# A nanobody against *Methanolobus* peptidyl-tRNA hydrolase

This site on peptidyl-tRNA hydrolase from *Methanolobus* mixes charged side chains, asparagines and hydrophobic residues across loops and helices. A binder must replace the hydrogen bonds that polar groups lose when water is displaced, while also fitting the nonpolar surface beside them. All structures and effects described here are predictions, and none rests on a binding measurement.

Target sequence: MKDMWEYKQVIVIPEDVEMSPGKLGVQVAHASITPILKNLNRFDEIKEWFDDGKQQKKVVLKIKNRSKLLNFRDKATDEGYICEVIRDAGRTEVEPGTITALGFFPMKSEDIDKLTKKLSLFS

Starting nanobody: QVQLVESGGGLVQAGGSLRLSCAASGSIFSKYGSGWYRQAPGKQRELVAAILSTGITNYADSVKGRFTLSRDNAKNTVYLQMNSLKPEDTAVYYCNVGASPGYWGQGTQVTVSS

Here is the predicted structure of the unmutated complex.
């Protein structure tokens, strides 16, 4: 109820990519900042997520695999949502260019929930 | 519901110029930041030029000095003047206004031949 007007950032992680806790943390960080830095024309909207005691609320969700993540990205962009696919540099056992996350630009909960409500929290 | 209509795309030789226009069906450019994005085949959509609600402009490094963004609030239109075009500028160009989730045009093709 109160939460539907609250701004939040959604990040989606594919379950078929094994990541250590540290690597996962770095990929989530990339997914958080990349949509913002690539969309400066929307900077005025960040104030509702970031300014004056706002906590930069983030929610990390999961999706079965990278193929479903890309299909979800395509659906999101067709519906006008701003999001960015994150690919790993590949310095470890994960191959270069491996898709590790999808990060959405922060927005009102009611707007992003329409797209993401069938996805589960990352556990 | 706001509609954005892009125009001015086309085929041009390297070194040439084009001027893109984005007309809105409502008075939205004074309220929200807007910009031009582009997407080449097989690549992600990228912001090329941005104008904040205040009128401040920013450009991607790859187009700085060659592209100029302007806004006419009376006509509800933003413009992108593209000079010294390169084959690497070939893409579909989209106008976007930053409302959540945002308003998008259908895109206009720009093709720069060598």
């Amino acid at each position: 109820m109160k939460d539907m007007w609250e701004y939040k950032q959604v990040i989606v992680i594919p379950e078929d990519v094994e990541m250590s806790p540290g690597k996962l943390g770095v990929q989530v960080a990339h997914a958080s900042i990349t949509p913002i830095l690539k969309n400066l024309n929307r900077f005025d909207e960040i104030k509702e997520w970031f300014d004056d005691g706002k906590q930069q609320k983030k929610v990390v969700l999961k999706i079965k695999n990278r193929s479903k993540l890309l299909n979800f990205r395509d659906k999101a962009t067709d519906e006008g949502y701003i999001c960015e696919v994150i690919r790993d540099a590949g310095r470890t056992e994960v191959e270069p260019g491996t898709i590790t996350a999808l990060g959405f630009f922060p927005m009102k909960s009611e707007d992003i929930d329409k797209l993401t409500k069938k996805l589960s929290l990352f556990s | 519901q706001v509609q954005l209509v892009e125009s001015g795309g086309g085929l041009v030789q390297a070194g040439g110029s084009l001027r893109l226009s984005c007309a809105a069906s409502g008075s939205i450019f004074s309220k929200y930041g807007s910009g031009w994005y582009r997407q080449a085949p097989g690549k992600q959509r990228e912001l090329v030029a941005a104008i904040l609600s205040t009128g401040i402009t920013n450009y991607a490094d790859s187009v700085k000095g060659r592209f100029t963004l302007s806004r006419d609030n009376a006509k509800n239109t933003v413009y992108l003047q593209m000079n010294s075009l390169k084959p690497e500028d070939t893409a579909v160009y989209y106008c976007n206004v930053g409302a959540s989730p945002g308003y998008w045009g259908q895109g206009t093709q720009v093709t720069v031949s060598s």

Residues are numbered sequentially along each chain, without an antibody numbering scheme. Each trial is compared with the parent, the best design up to that point.

## Ser100→Phe and Pro101→Val

With Ser100→Phe and Pro101→Val in CDR3, predicted affinity falls. In the parent, Ser100 hydrogen-bonds to target Asp111, while Pro101 lies against target Tyr81 and bonds through its backbone to Arg42. The variant cannot be placed reliably. Losing a hydroxyl or the rigid proline ring could be responsible, and the parent stays.

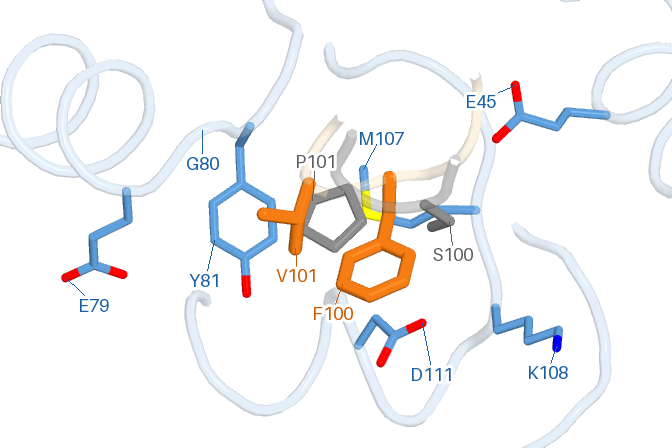
Ser100→Phe and Pro101→Val near target Glu45, Tyr81 and Asp111, with old side chains gray, new ones orange and target residues blue. Only one of the repeated predictions is pictured each time, with dashes for its possible hydrogen bonds; the description keeps to bonds found in a majority of the models.

## Ala50→Gly and Leu52→Ser

Ala50→Gly and Leu52→Ser, both in CDR2, make predicted binding much stronger. Both original side chains rest on target Asn41; afterwards Ser52 still does, while Gly50 only grazes it. Binder Tyr37 and Asn96 lose their hydrogen bonds to Asn41, but binder Ile56 reaches target Phe43, binder Arg45 meets target Thr77, and the Gly98 backbone bonds to target Arg42. Smaller residues may let the surfaces settle together differently. Both substitutions are carried forward.

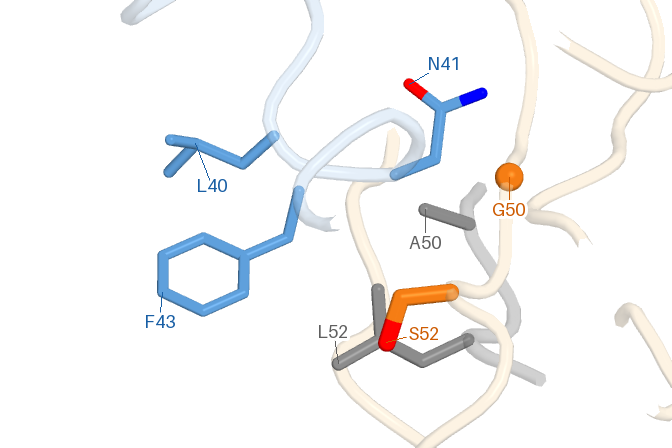
Ala50→Gly and Leu52→Ser beside target Leu40, Asn41 and Phe43.

## Asn58→Arg and Gly98→Tyr

Combining Asn58→Arg in CDR2 with Gly98→Tyr in CDR3 is expected to hurt badly. Asn58 skims target Leu37 through Asn41, and Gly98 offers its backbone to target Arg42. No dependable arrangement emerges for the variant. Either large side chain might crowd the interface, and neither is kept.

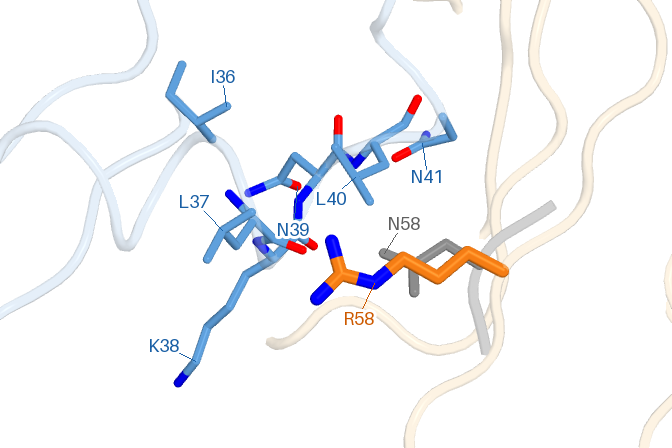
Asn58→Arg overlaid on the parent's pose, near target Leu37, Lys38 and Asn41.

## Phe29→Ile and Ser52→Leu

The variant with Phe29→Ile in CDR1 and Ser52→Leu in CDR2 comes out far behind in the prediction. Position 29 makes no consistent target contact in either form. The nanobody docks differently, with residue 52 leaving target Asn41 for Phe43, Ile46, Lys47 and Asp51. Leucine finds hydrophobic partners, but within a less favorable arrangement, so the parent stands.

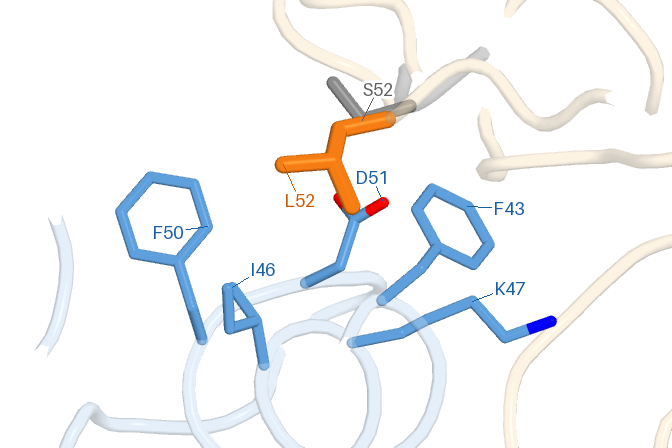
Ser52→Leu near target Phe43, Ile46, Lys47 and Asp51, with the old binder overlaid on the new pose.

## Gly33→Ser

Predicted affinity rises with Gly33→Ser in CDR1. Glycine only brushes target Asn41, whereas serine packs against target Arg42. Binder Ser100 also gains hydrogen bonds to target Arg42 and Glu45, although binder Leu47 loses its packing on Asn41. A small polar side chain plausibly fills space beside the arginine without displacing it. This variant becomes the parent.

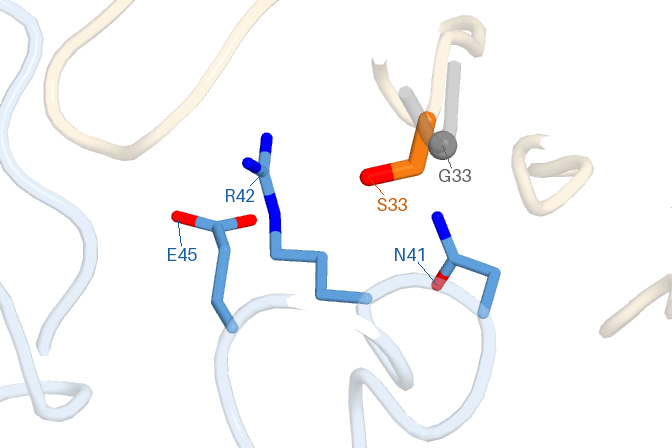
Gly33→Ser beside target Asn41, Arg42 and Glu45.

## Ser33→Tyr and Ala99→Tyr

Ser33→Tyr in CDR1 and Ala99→Tyr in CDR3 are together predicted to destabilize the complex severely. The parent's small side chains sit against target Arg42 and Glu45, respectively, and the variant's position on the target is uncertain. There may be too little room for one or both rings. The pair is dropped.

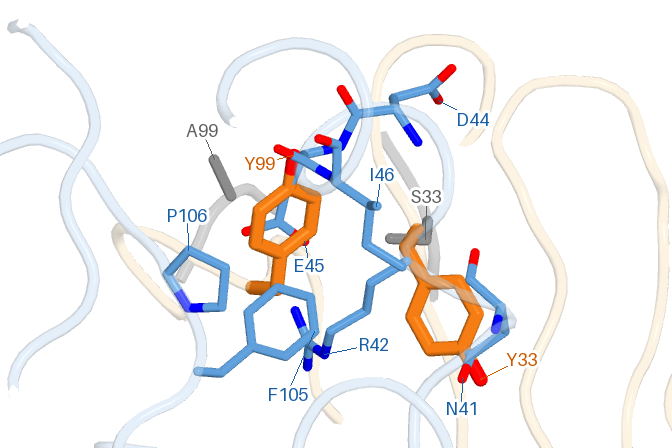
Ser33→Tyr and Ala99→Tyr overlaid on the parent's pose, near target Asn41, Arg42 and Glu45.

## Ile51→Leu and Pro101→Asp

Predicted binding is much weaker with Ile51→Leu in CDR2 and Pro101→Asp in CDR3. Ile51 hardly reaches target Asn41, but Pro101 lies on target Tyr81 and Asp111. The variant has no convincing placement and is discarded. Repulsion between the new carboxylate and Asp111 is one possible cause, though the leucine may contribute.

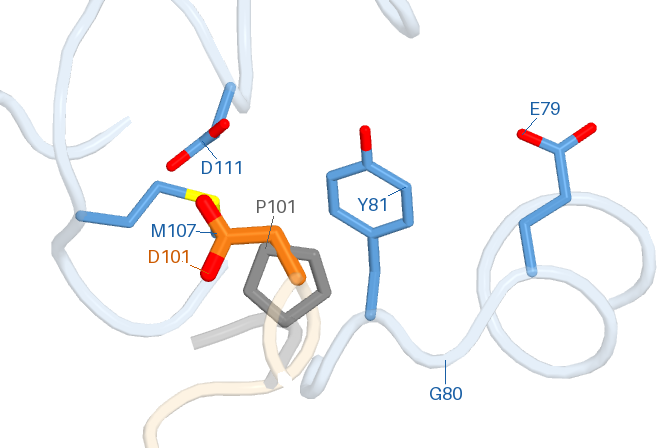
Pro101→Asp overlaid on the parent's pose, near target Glu79, Tyr81 and Asp111.

## Ser100→Phe

On its own, Ser100→Phe in CDR3 sharply lowers predicted affinity. The ring spreads over target Arg42, Gly80, Tyr81, Ile82 and Met107, and the backbone bond to Glu45 survives, but serine's side-chain bonds to Arg42 and Glu45 disappear. In the framework, binder Tyr37 loses its contacts with target Asn39 and Ile82, and binder Gln44 switches from target Arg73 to Asp74. The ring's bulk seems to disturb the wider interface, and the parent keeps serine.

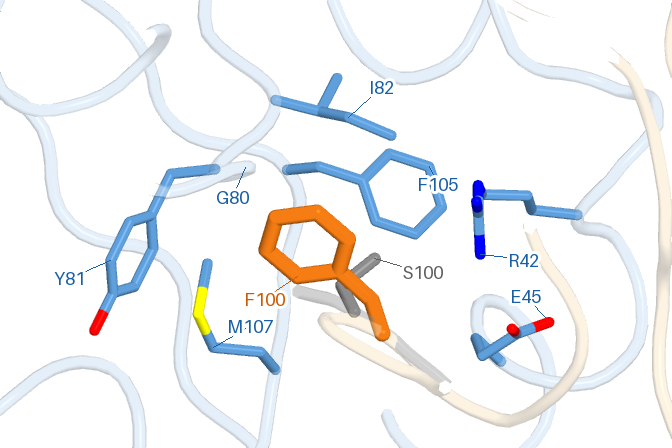
Ser100→Phe among target Arg42, Glu45, Tyr81, Ile82 and Met107.

## Ser34→Asn

Ser34→Asn in CDR1 is expected to hurt considerably. Both side chains make only marginal contact with target Asn41, so the effect is probably indirect. Binder Ser33 gains a bond to target Glu45, but Ser100 loses its bond to Arg42 and its backbone bond to Glu45, and binder Arg45 leaves target Thr77. Ser34 is retained.

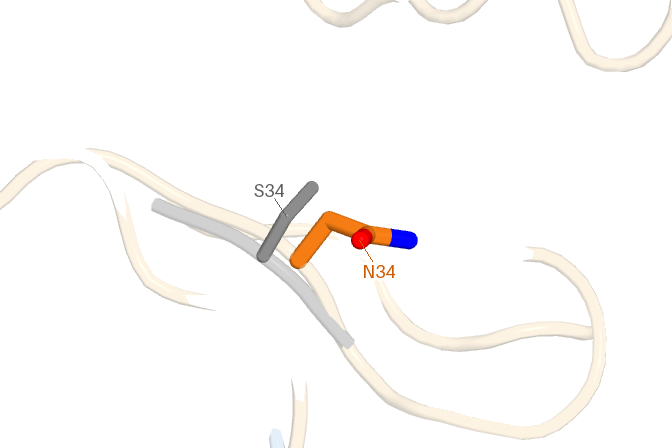
Ser34→Asn, with no target residue close enough to be drawn.

## Ile51→Leu and Ser52→Leu

Ile51→Leu with Ser52→Leu puts the design far behind in the prediction. Both CDR2 residues lie at the edge of target Asn41 in the parent. The variant binds in another orientation, with Leu51 grazing target Phe43 and Leu52 against Phe43, Lys47 and Asp51. The recurrence of this shift suggests a role for Leu52, without isolating it. The parent is unchanged.

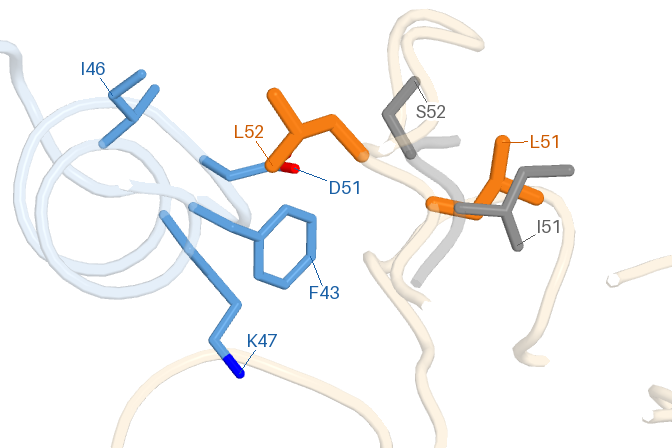
Ile51→Leu and Ser52→Leu near target Phe43, Lys47 and Asp51, with the old binder overlaid on the new pose.

## Ser33→Tyr and Ile51→Leu

Pairing Ser33→Tyr in CDR1 with Ile51→Leu in CDR2 causes a steep fall in predicted affinity. Ser33 rests on target Arg42 and Ile51 borders Asn41, but the variant yields no trustworthy complex. Crowding by tyrosine would fit, although both substitutions have appeared only in unfavorable pairs. Neither is adopted.

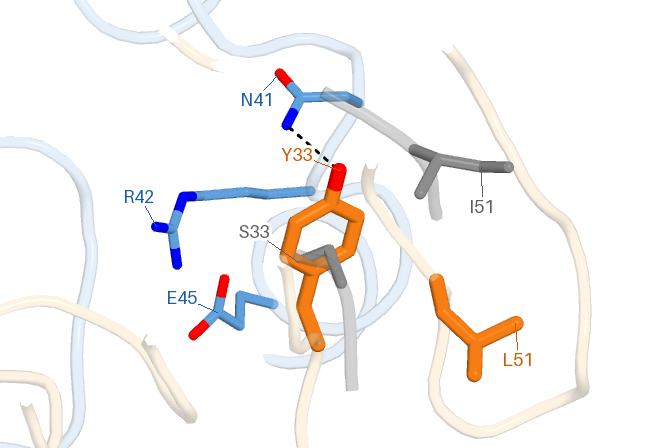
Ser33→Tyr and Ile51→Leu near target Asn41, Arg42 and Glu45.

## Gly50→Ala

Gly50→Ala in CDR2 is predicted to destabilize the complex greatly. Glycine scarcely contacts target Asn41, yet one added methyl group leaves the docking uncertain. The lack of a side chain may be what gives the asparagine room, and glycine stays.

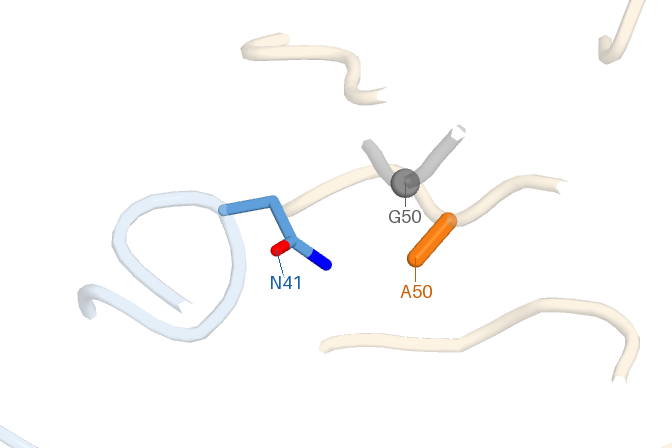
Gly50→Ala beside target Asn41.

## Ala99→Pro and Ser100→Val

With Ala99→Pro and Ser100→Val in CDR3, the design comes out ahead in the prediction. Proline keeps alanine's packing on target Glu45. Valine gives up serine's side-chain hydrogen bonds, preserves the backbone bond to Glu45, and nestles against target Arg42, Ile82, Phe105 and Met107. It may suit this largely hydrophobic patch because it is more compact than phenylalanine, while proline may stiffen the loop. Their contributions cannot be separated, and both enter the parent.

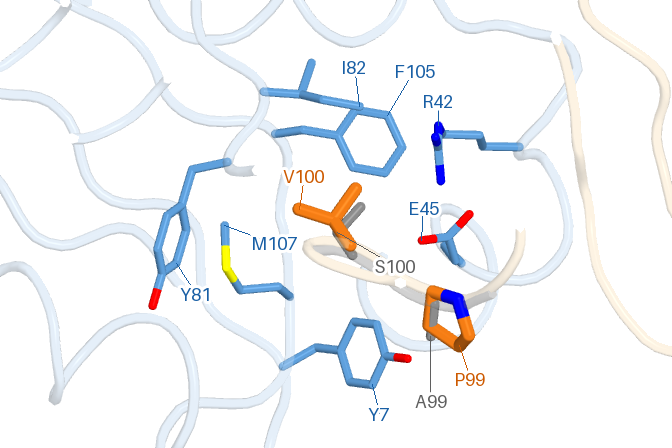
Ala99→Pro and Ser100→Val among target Arg42, Glu45, Ile82, Phe105 and Met107.

## Asn96→Gln

Asn96→Gln in CDR3 weakens predicted binding. Both amides hydrogen-bond to target Arg42, and binder Val100 even gains contact with target Tyr81. These contacts do not explain the loss, and asparagine is kept.

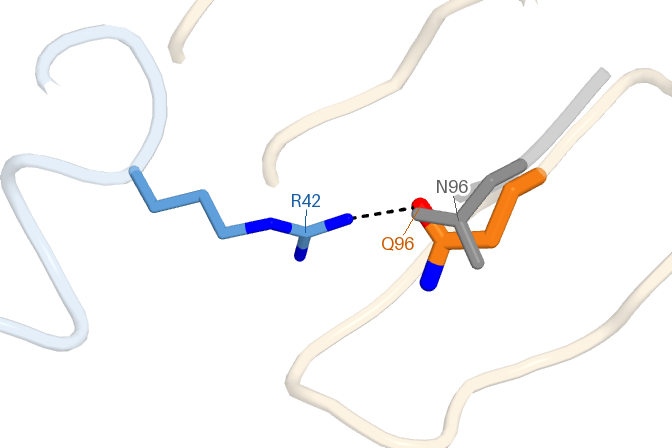
Asn96→Gln beside target Arg42.

## Ile51→Ser

Ile51→Ser in CDR2 is expected to hurt. Neither residue does more than skim target Asn41. Binder Ser52, Ser53 and Asn58 gain hydrogen bonds to target Asn41, Asp44 and Lys38, respectively, but framework Tyr37, Arg45 and Trp104 lose interactions with target Asn39, Thr77 and Gly80. Isoleucine may support a CDR2 shape that keeps the framework seated, and it remains.

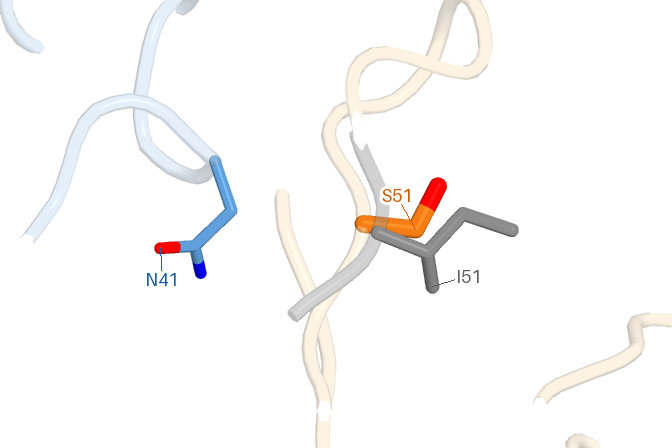
Ile51→Ser near target Asn41.

## Gly50→Ala

In the parent that now carries Pro99 and Val100, Gly50→Ala again makes predicted binding much weaker. Alanine presses on target Asn41 where glycine only grazes it, and binder Ser33 and Ser52 also gain contacts there. However, binder Tyr37 loses its contacts with target Asn39 and Ile82, and binder Arg45 leaves Thr77. Closer packing in CDR2 apparently comes at the framework's expense, so the substitution is not kept.

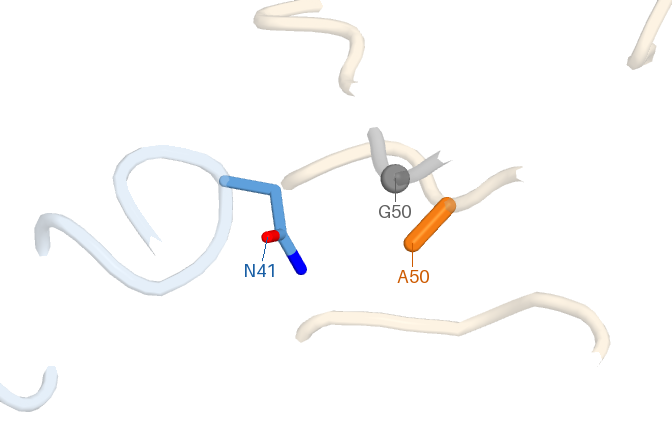
Gly50→Ala next to target Asn41.

## The resulting design

The best design carries Gly33→Ser, Ala50→Gly, Leu52→Ser, Ala99→Pro and Ser100→Val. It has a confidently modelled interface and far higher predicted affinity than the starting nanobody.

Final sequence: QVQLVESGGGLVQAGGSLRLSCAASGSIFSKYSSGWYRQAPGKQRELVAGISSTGITNYADSVKGRFTLSRDNAKNTVYLQMNSLKPEDTAVYYCNVGPVPGYWGQGTQVTVSS

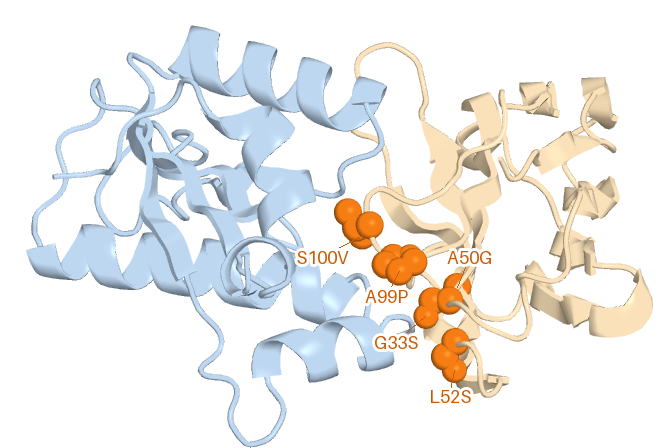
The whole final complex, with the target pale blue, the binder pale orange and side chains that differ from the start as orange spheres.

## What the target asks of a binder

The predictions favor small residues around the target's Asn41–Phe43 loop: glycine at binder position 50 and serine at 33 and 52. Target Arg42 is a hub, hydrogen-bonding to binder Tyr37, Asn96 and the Gly98 backbone. Nearby, binder Ser53 bonds to target Asp44, and binder Ile56 covers Phe43.

In CDR3, the favored combination is compact and nonpolar, with Pro99 on target Glu45, Val100 against Ile82, Phe105 and Met107, and Pro101 on Tyr81 and Asp111. The framework extends the interface, as Tyr37 engages target Asn39 and Ile82, Gln44 bonds to Arg73, Arg45 rests on Thr77, and Trp104 bonds to the Gly80 backbone.

The predictions argue against alanine at binder position 50, phenylalanine at 100, and replacing Ser34, Ile51 or Asn96 with the residues tried. Evidence against bulky residues at 33, 52, 58, 98 and 99, or against replacing Pro101, comes only from paired substitutions. Throughout, extra local contacts tend to be a poor trade when the framework loses its own.